The target was a Knr4/Smi1-like domain-containing protein from Cyanophyceae, and the sequence used may represent a single domain of it.

Target sequence: MSIVTNHPLDFLKNNLKDNKPCSLNEVRELEKALDISLPQVYIDLLLILGHGARDFWKGEDCFFKHLPSLQVWAAELLDEDKSLVKLPSDAFVFFMHQGYQFSFFKTSEGQDPPIYHYSEGQNNKIFVQIHDCFSDFLEAEINLFSEYN

The site lay mainly on helices, with contributions from neighbouring strands and loops. It combined the aromatic and aliphatic side chains of target Trp73, Leu77, Met96 and Tyr100 with the acidic groups of Asp61, Glu76, Glu80 and Glu120. The starting design was a helical minibinder of 78 residues.

Starting binder sequence: MKTLEERIDELVERFERYKEREKEDPDVDPEEMFEIQDELLDVLEENLEGVTEEDKERLIPIHRNYRKVKKRRARALQ

Structure prediction before any mutation:
């Protein structure tokens, strides 16, 4: 059944095979270990497929087990690229593609926050806002998945 | 059942063997490097507060090499 309203979280919950959700307890333990409060839209994503899905985001470093390491990997990437920017103190890195680009949100920017991106090797070496909110990021990723798979 | 320290020792040894192969061919068997990284992540997830700072220092080269191999693999597929 097609989702007429096309809410990205509803799509991911109802249309992927073999979703492996996090429990809420796992999410709260992550928040405690990292001393952060995650936006509700991101918490909801983790509760749908935080430990993976059969095909969605295959090969991407973006699942629950990656999250503590992504904070370190993003900082290392910036150092290796000789970047002039540093991760904001409220940044949470949630996605790294192929070891050379990553996306993050700021935990102070609401429950469906803007998405920022950095790519290694760019001349200007800055963060770029690529989506107005996390929900738009998800919709873009769903569209890419649907075209490729 | 393996202890945390045994898992870390085995992981480091597995990585060192991979590095010996990599000296001869930088593109050798990227799937092995990915598997080493997956085991590293499993160890860390299962022991969020139990890994010592000394152990973390032993593991840093593994995740750095993973990023290197992942980037090279991505470039080769272009």
């Amino acid at each position: 059944m097609s989702i007429v309203t096309n809410h990205p979280l509803d799509f991911l919950k109802n249309n992927l095979k073999d979703n492996k959700p996090c429990s809420l307890n796992e999410v709260r333990e992550l928040e405690k270990a990292l001393d952060i409060s995650l936006p509700q839209v991101y918490i909801d994503l983790l509760l749908i497929l935080g430990h993976g899905a059969r095909d969605f985001w295959k090969g991407e470093d973006c699942f629950f087990k990656h999250l503590p390491s992504l904070q370190v990997w993003a900082a290392e990437l910036l150092d290796e690229d000789k970047s002039l920017v540093k991760l904001p103190s409220d940044a949470f890195v949630f996605f790294m593609h192929q070891g050379y680009q990553f996306s993050f949100f700021k935990t102070s920017e609401g429950q469906d926050p803007p998405i920022y991106h950095y790519s290694e090797g760019q001349n200007n070496k800055i963060f770029v806002q690529i989506h107005d909110c996390f929900s738009d990021f998800l919709e873009a990723e769903i569209n890419l998945f649907s075209e490729y798979n | 059942m393996k202890t945390l320290e045994e898992r870390i020792d085995e992981l480091v040894e597995r990585f060192e063997r991979y590095k010996e192969r990599e000296k001869e061919d930088p593109d050798v068997d990227p799937e092995e490097m990915f598997e080493i990284q997956d085991e590293l992540l499993d160890v860390l997830e299962e022991n969020l507060e139990g890994v010592t700072e000394e152990d973390k220092e032993r593991l840093i080269p593994i995740h750095r090499n993973y990023r290197k191999v992942k980037k090279r693999r991505a470039r080769a597929l272009q």

All structures and outcomes described here came from computational prediction, and no affinity was measured. Each candidate was made from the baseline, the best design up to that point, and compared with it. Mutations always refer to the binder.

The first candidate, Arg67Leu in helix 3, weakened the modelled interaction. Binder Arg67 had lain against target Trp73 and Leu77, formed a salt bridge with Glu80 and donated a hydrogen bond to the backbone of Gly99. With leucine, the binder could not be placed reliably on the target. Leucine offers a nonpolar surface but neither charge nor a side-chain hydrogen-bond donor, which suggested that hydrophobic contact alone was insufficient here.

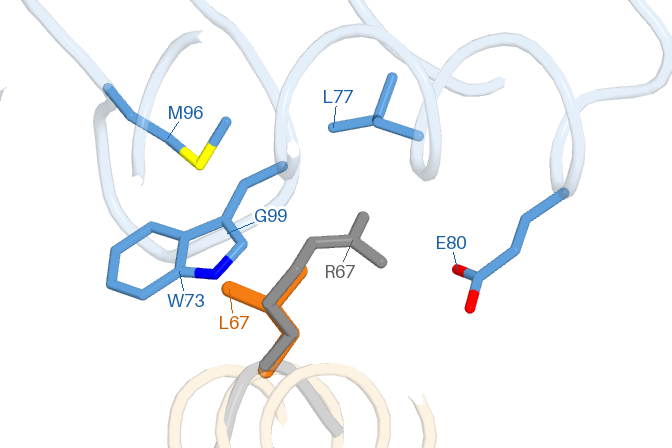
Arg67Leu near target Trp73, Leu77, Glu80, Met96 and Gly99, with the old side chain in gray, the new one in orange and target residues in blue. Dashes in these pictures mark polar contacts in a single prediction; the text follows the consensus of the predictions, so the two can differ.

With Arg67Gln, the modelled interaction became much weaker, and the binding arrangement was again uncertain. Glutamine can donate hydrogen bonds, but it is shorter than arginine and neutral, so it cannot form a salt bridge with target Glu80. The position appeared to need reach and positive charge as well as polarity.

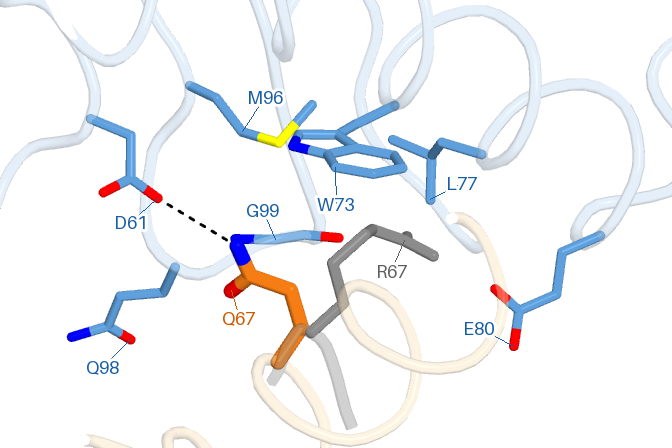
Arg67Gln with target Asp61, Trp73, Leu77, Glu80 and Gly99 among the residues drawn.

Combining Glu45Pro in helix 2 with His63Leu in helix 3 left the modelled interaction essentially unchanged. Proline gave up the contact that binder Glu45 had made with target Lys65. Leucine, like the histidine before it, rested against target Trp73, with a backbone hydrogen bond to that residue, and binder Arg67 gained a contact with target Met96. Either both mutations were tolerated or their effects cancelled. The starting design remained the baseline.

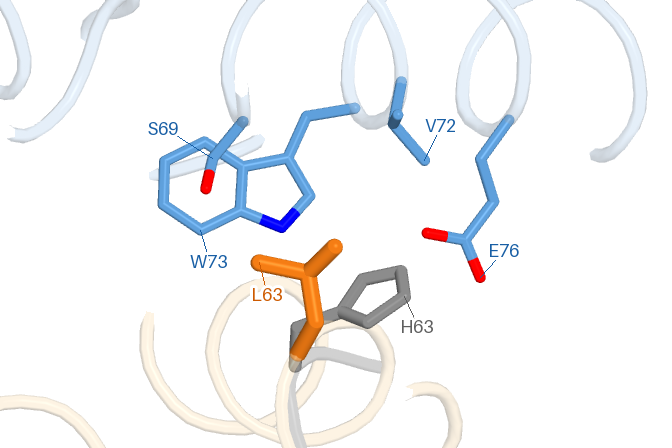
His63Leu beside target Ser69, Val72, Trp73 and Glu76.

Tyr66Ile together with Arg67Glu, both in helix 3, weakened the modelled interaction sharply. Binder Tyr66 had hydrogen-bonded to target Asp61 and contacted both Asp61 and Trp73. Isoleucine lacks its hydroxyl and ring, while glutamate at position 67 would bring a negative charge toward target Glu80. No dependable complex was predicted. Charge repulsion was a plausible cause, although the two effects could not be separated.

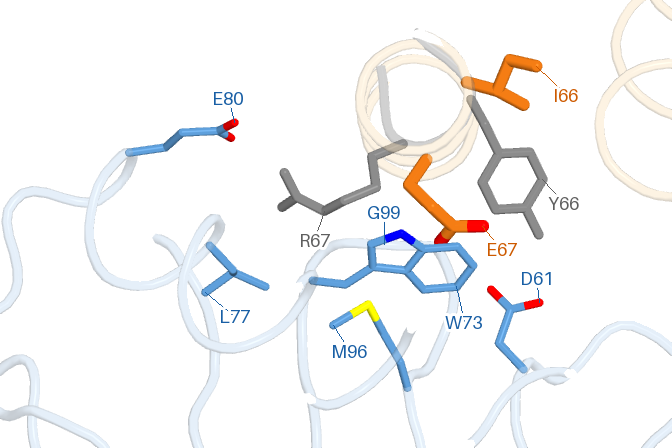
Tyr66Ile and Arg67Glu laid onto the baseline's pose, near target Asp61, Trp73, Leu77 and Glu80.

The next candidate carried Asp42Tyr in helix 2 and Lys71Asn in helix 3, and its modelled interaction was far weaker. Binder Asp42 had only grazed target Lys65, whereas binder Lys71 had extended across target Gly99 and Tyr100 to a salt bridge with Glu120. The variant's position on the target was unresolved. Short, neutral asparagine could not replace that bridge, though the bulky tyrosine may also have contributed.

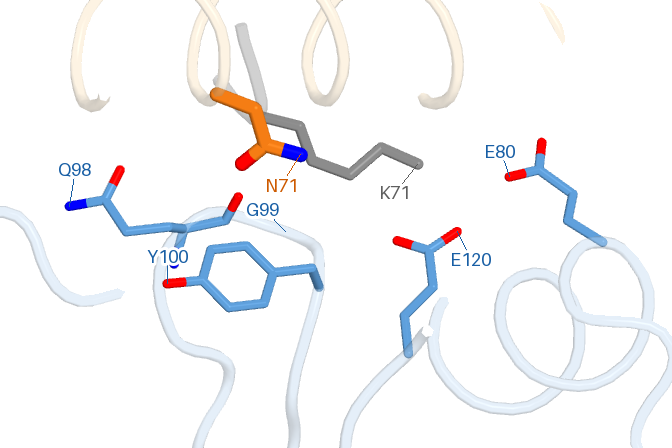
Lys71Asn near target Glu80, Gln98, Gly99, Tyr100 and Glu120.

Tyr66Lys with Lys71His produced a large drop in the strength of the modelled interaction, with no trustworthy placement of the binder. Lysine at position 66 could in principle pair with target Asp61, but it has no ring to set against Trp73. Histidine at position 71 is shorter than lysine and mostly uncharged, making it a poor partner for target Glu120. Either change could have accounted for the result.

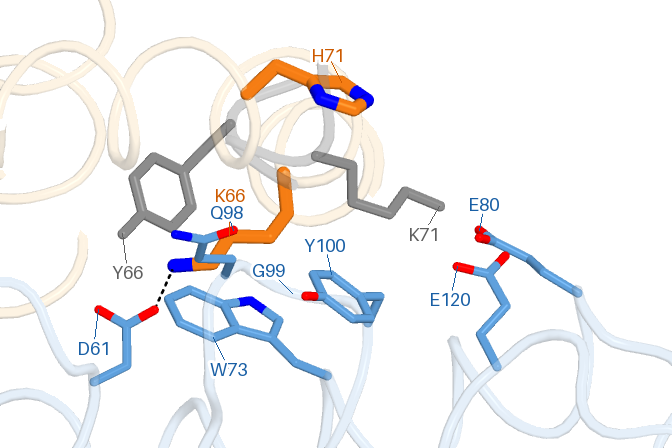
Tyr66Lys and Lys71His with target Asp61, Trp73, Gly99, Tyr100 and Glu120 among the residues drawn.

When His63Ala was paired with Arg67His, the modelled interaction grew weaker. Both original side chains had touched target Trp73, and binder His63 had also hydrogen-bonded to it. Alanine offers little surface to an indole ring, and histidine lacks the length and dependable charge with which arginine had engaged target Glu80. The predicted complex was too uncertain for new contacts to be assigned.

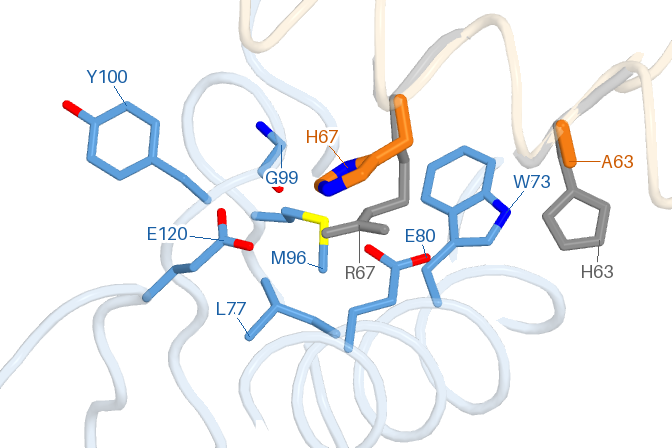
His63Ala and Arg67His laid onto the baseline's pose, near target Trp73, Leu77, Glu80 and Gly99.

His63Gln on its own strengthened the modelled interaction. Glutamine kept the contact with target Trp73 and hydrogen-bonded to target Ser69, where histidine had bonded to Trp73. Salt bridges also appeared between binder Asp42 and target Lys65 and between binder Arg67 and target Glu76. The flexible amide probably suited this partly polar surface and let the neighbouring residues settle more favorably. This candidate became the baseline.

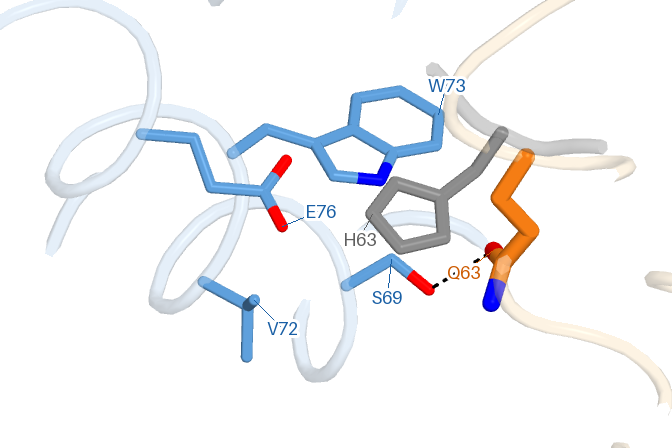
His63Gln beside target Ser69, Val72, Trp73 and Glu76.

Gln37Trp in helix 2, combined with Arg67His, gave a weaker modelled interaction. Binder Gln37 had rested on target Trp73, but tryptophan merely brushed target Ser69. Histidine at position 67 still touched target Trp73 and Gly99 but lacked arginine's salt bridges to Glu76 and Glu80. The binder shifted, gaining contacts from helix 2 to target Phe64, Pro68 and Ser69 while losing the Gln63 hydrogen bond and the Asp42 salt bridge. The added contacts apparently did not make up for the lost polar ones.

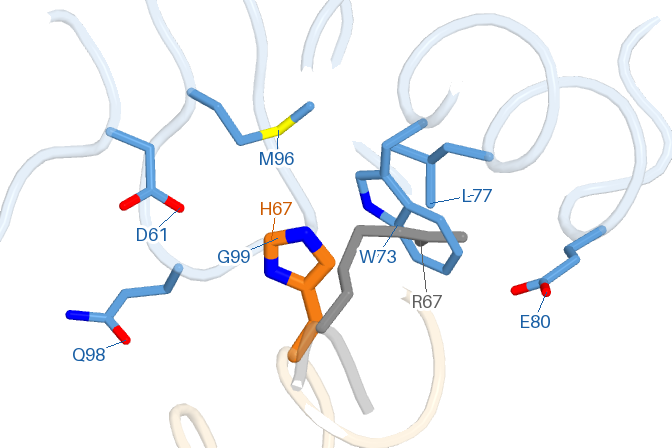
Arg67His near target Asp61, Trp73, Leu77, Glu80 and Gly99.

Glu45Ala was then tested with Glu49Leu, in the loop after helix 2, and the modelled interaction became stronger. Binder Glu45 had sat close to the like charge of target Glu26, and alanine removed that pairing while still touching target Lys65. Binder Glu49 had made no lasting contact, whereas leucine lay against target Glu29, Lys32 and Ala33. Binder Leu48 also gained contacts with target Glu29 and Phe64, although a salt bridge from binder Arg75 to target Glu120 was lost. Reduced repulsion and added nonpolar contact were both plausible contributors, and both mutations were carried forward.

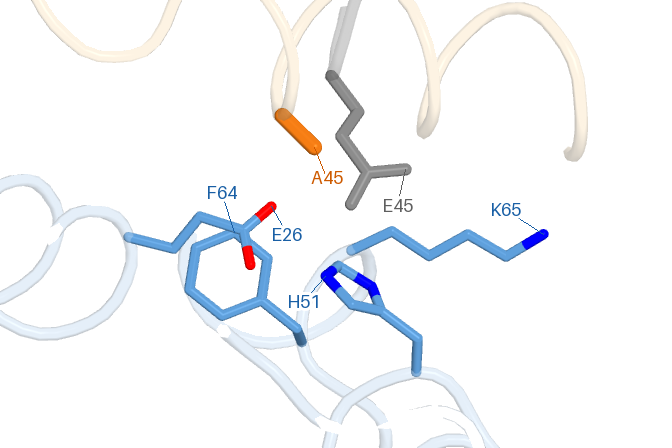
Glu45Ala near target Glu26, His51, Phe64 and Lys65.

Asp55Gln and Lys56Arg, early in helix 3, made the modelled interaction stronger. Neither original residue had engaged the target consistently. Glutamine did not either, and arginine only skimmed target Pro68. Elsewhere, binder Gln63 exchanged side-chain packing against target Trp73 for a backbone hydrogen bond, and binder Lys71 lay against target Glu120. The salt bridge from binder Arg64 to target Glu76 and the hydrogen bond from binder Tyr66 to target Asp61 disappeared. These contacts did not clearly explain the gain. The pair entered the baseline.

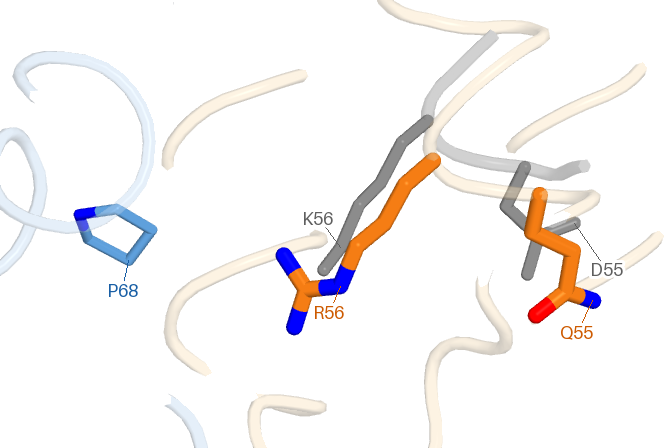
Asp55Gln and Lys56Arg, shown with target Pro68.

Leu48Lys with Arg67Met left the modelled interaction much weaker and the binder without a well-defined position. Binder Leu48 had occupied a largely nonpolar patch formed by target Glu29, Leu30 and Phe64, where a charged lysine would probably fit less well. Methionine preserves much of arginine's length but cannot reproduce its salt bridges to target Glu76 and Glu80 or its hydrogen bond to the Gly99 backbone.

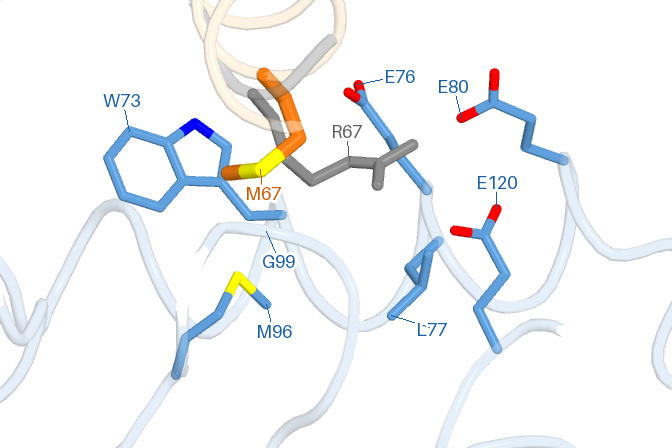
Arg67Met near target Trp73, Glu76, Leu77, Glu80, Met96 and Gly99.

For Leu49Tyr with Arg56Leu, the modelled interaction was markedly weaker. Tyrosine made only glancing contact with target Glu29 and Ala33, where leucine had fitted against both and against Lys32. Leucine at position 56 lost the slight contact with target Pro68. Binder Ala45 also left target Lys65, and binder Leu48 left target Glu29 and Leu30, although the Asp42 and Arg64 salt bridges returned. The larger ring may have unseated the loop, but its effect was not isolated.

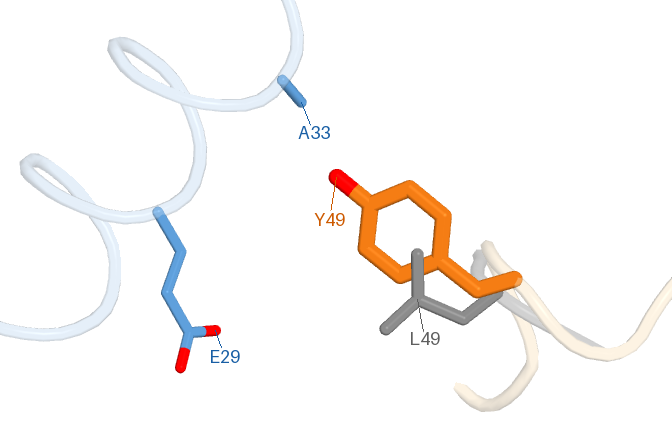
Leu49Tyr near target Glu29 and Ala33, with the old binder laid onto the new pose.

Leu48Phe and Arg75His, the latter near the end of helix 3, weakened the modelled interaction substantially. Phenylalanine kept contact with target Leu30 and Phe64 and exchanged Glu29 for Ala33 and Pro68, while binder Leu49 lost target Lys32. Histidine reached target Tyr100, where arginine had made no persistent contact. Binder Gln63 lost its backbone hydrogen bond to target Trp73, but other polar contacts formed, so the contacts did not account for so large a decline.

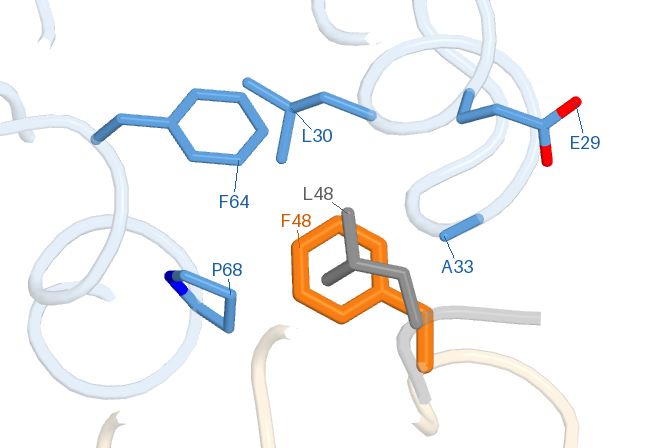
Leu48Phe among target Glu29, Leu30, Ala33, Phe64 and Pro68.

A candidate bearing Gln63Tyr and Arg67Gln showed a far weaker modelled interaction and could not be positioned with confidence. Binder Gln63 had hydrogen-bonded to target Ser69 and lain against Val72, in a space that tyrosine might crowd. Glutamine at position 67 again removed the charge facing target Glu76 and Glu80. Because that mutation had been very damaging alone, little could be concluded about the tyrosine.

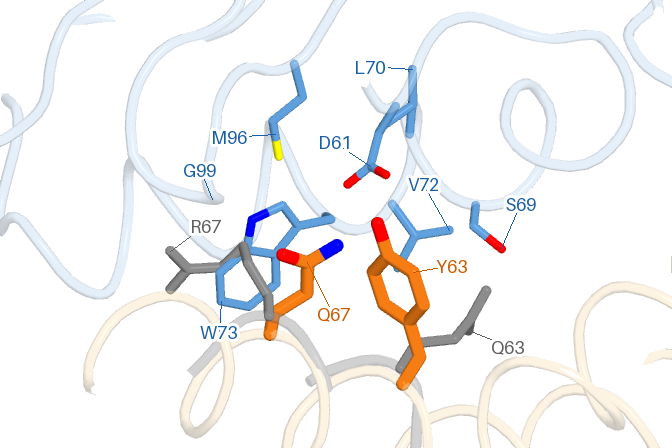
Gln63Tyr and Arg67Gln near target Asp61, Ser69, Val72, Trp73, Met96 and Gly99.

With Val28Pro, in the loop before helix 2, and Ile60Leu in helix 3, the modelled interaction became stronger. Position 28 made no stable contact before or after, and leucine brushed target Val72, which isoleucine had not engaged. Binder Leu41 gained contact with target Trp73, binder Ala45 with target Phe64, and binder Leu48 with target Pro68, while binder Lys71 lost packing against target Tyr100 and Glu120. The benefit was probably indirect, perhaps through a stiffer loop or better seating of the helices. Both mutations were retained.

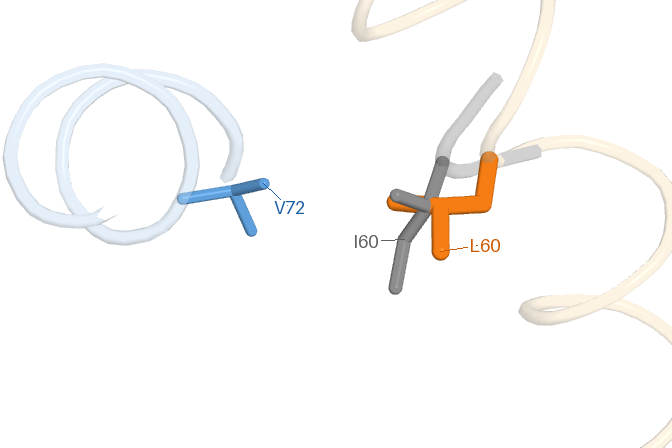
Ile60Leu beside target Val72.

This candidate was the best design overall, with a confidently predicted interface and a modelled interaction far stronger than that of the starting design. It carried Val28Pro, Glu45Ala, Glu49Leu, Asp55Gln, Lys56Arg, Ile60Leu and His63Gln.

Final binder sequence: MKTLEERIDELVERFERYKEREKEDPDPDPEEMFEIQDELLDVLAENLLGVTEEQRERLLPIQRNYRKVKKRRARALQ

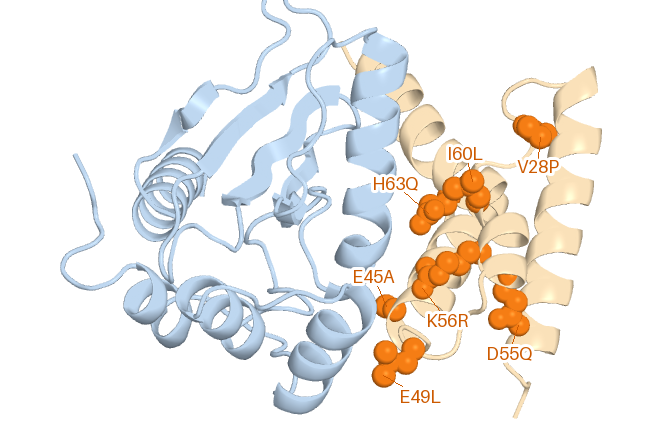
The whole final complex, with the target in pale blue, the binder in pale orange and side chains that differ from the start as orange spheres.

The predictions favored a binder whose helix 3 presented long, basic side chains to the target's acidic groups. Binder Arg67 was the best-supported requirement, lying across target Trp73, Leu77 and Met96 while bonding to Glu76, Glu80 and the Gly99 backbone, and every candidate that replaced it had a weaker modelled interaction. In the final model, binder Lys71 paired with target Glu80 and Glu120, and binder Tyr66 joined target Asp61 and Trp73, although both had been replaced only alongside other mutations. Binder Lys70, which was never varied, also paired with target Asp61. At position 63, the predictions preferred a flexible glutamine able to hydrogen-bond to target Ser69.

Along helix 2 and the following loop, the favored designs had modest nonpolar side chains. Binder Leu41 and Ala45 lay against target Lys65, and binder Leu48 and Leu49 covered the patch around target Glu29, Leu30, Ala33, Phe64 and Pro68. The predictions argued most clearly against losing arginine at position 67. Less certainly, since the evidence came from paired mutations, they also disfavored short neutral residues at 71, loss of tyrosine at 66, an acid at 45 near target Glu26, and charged or aromatic residues at 48 and 49.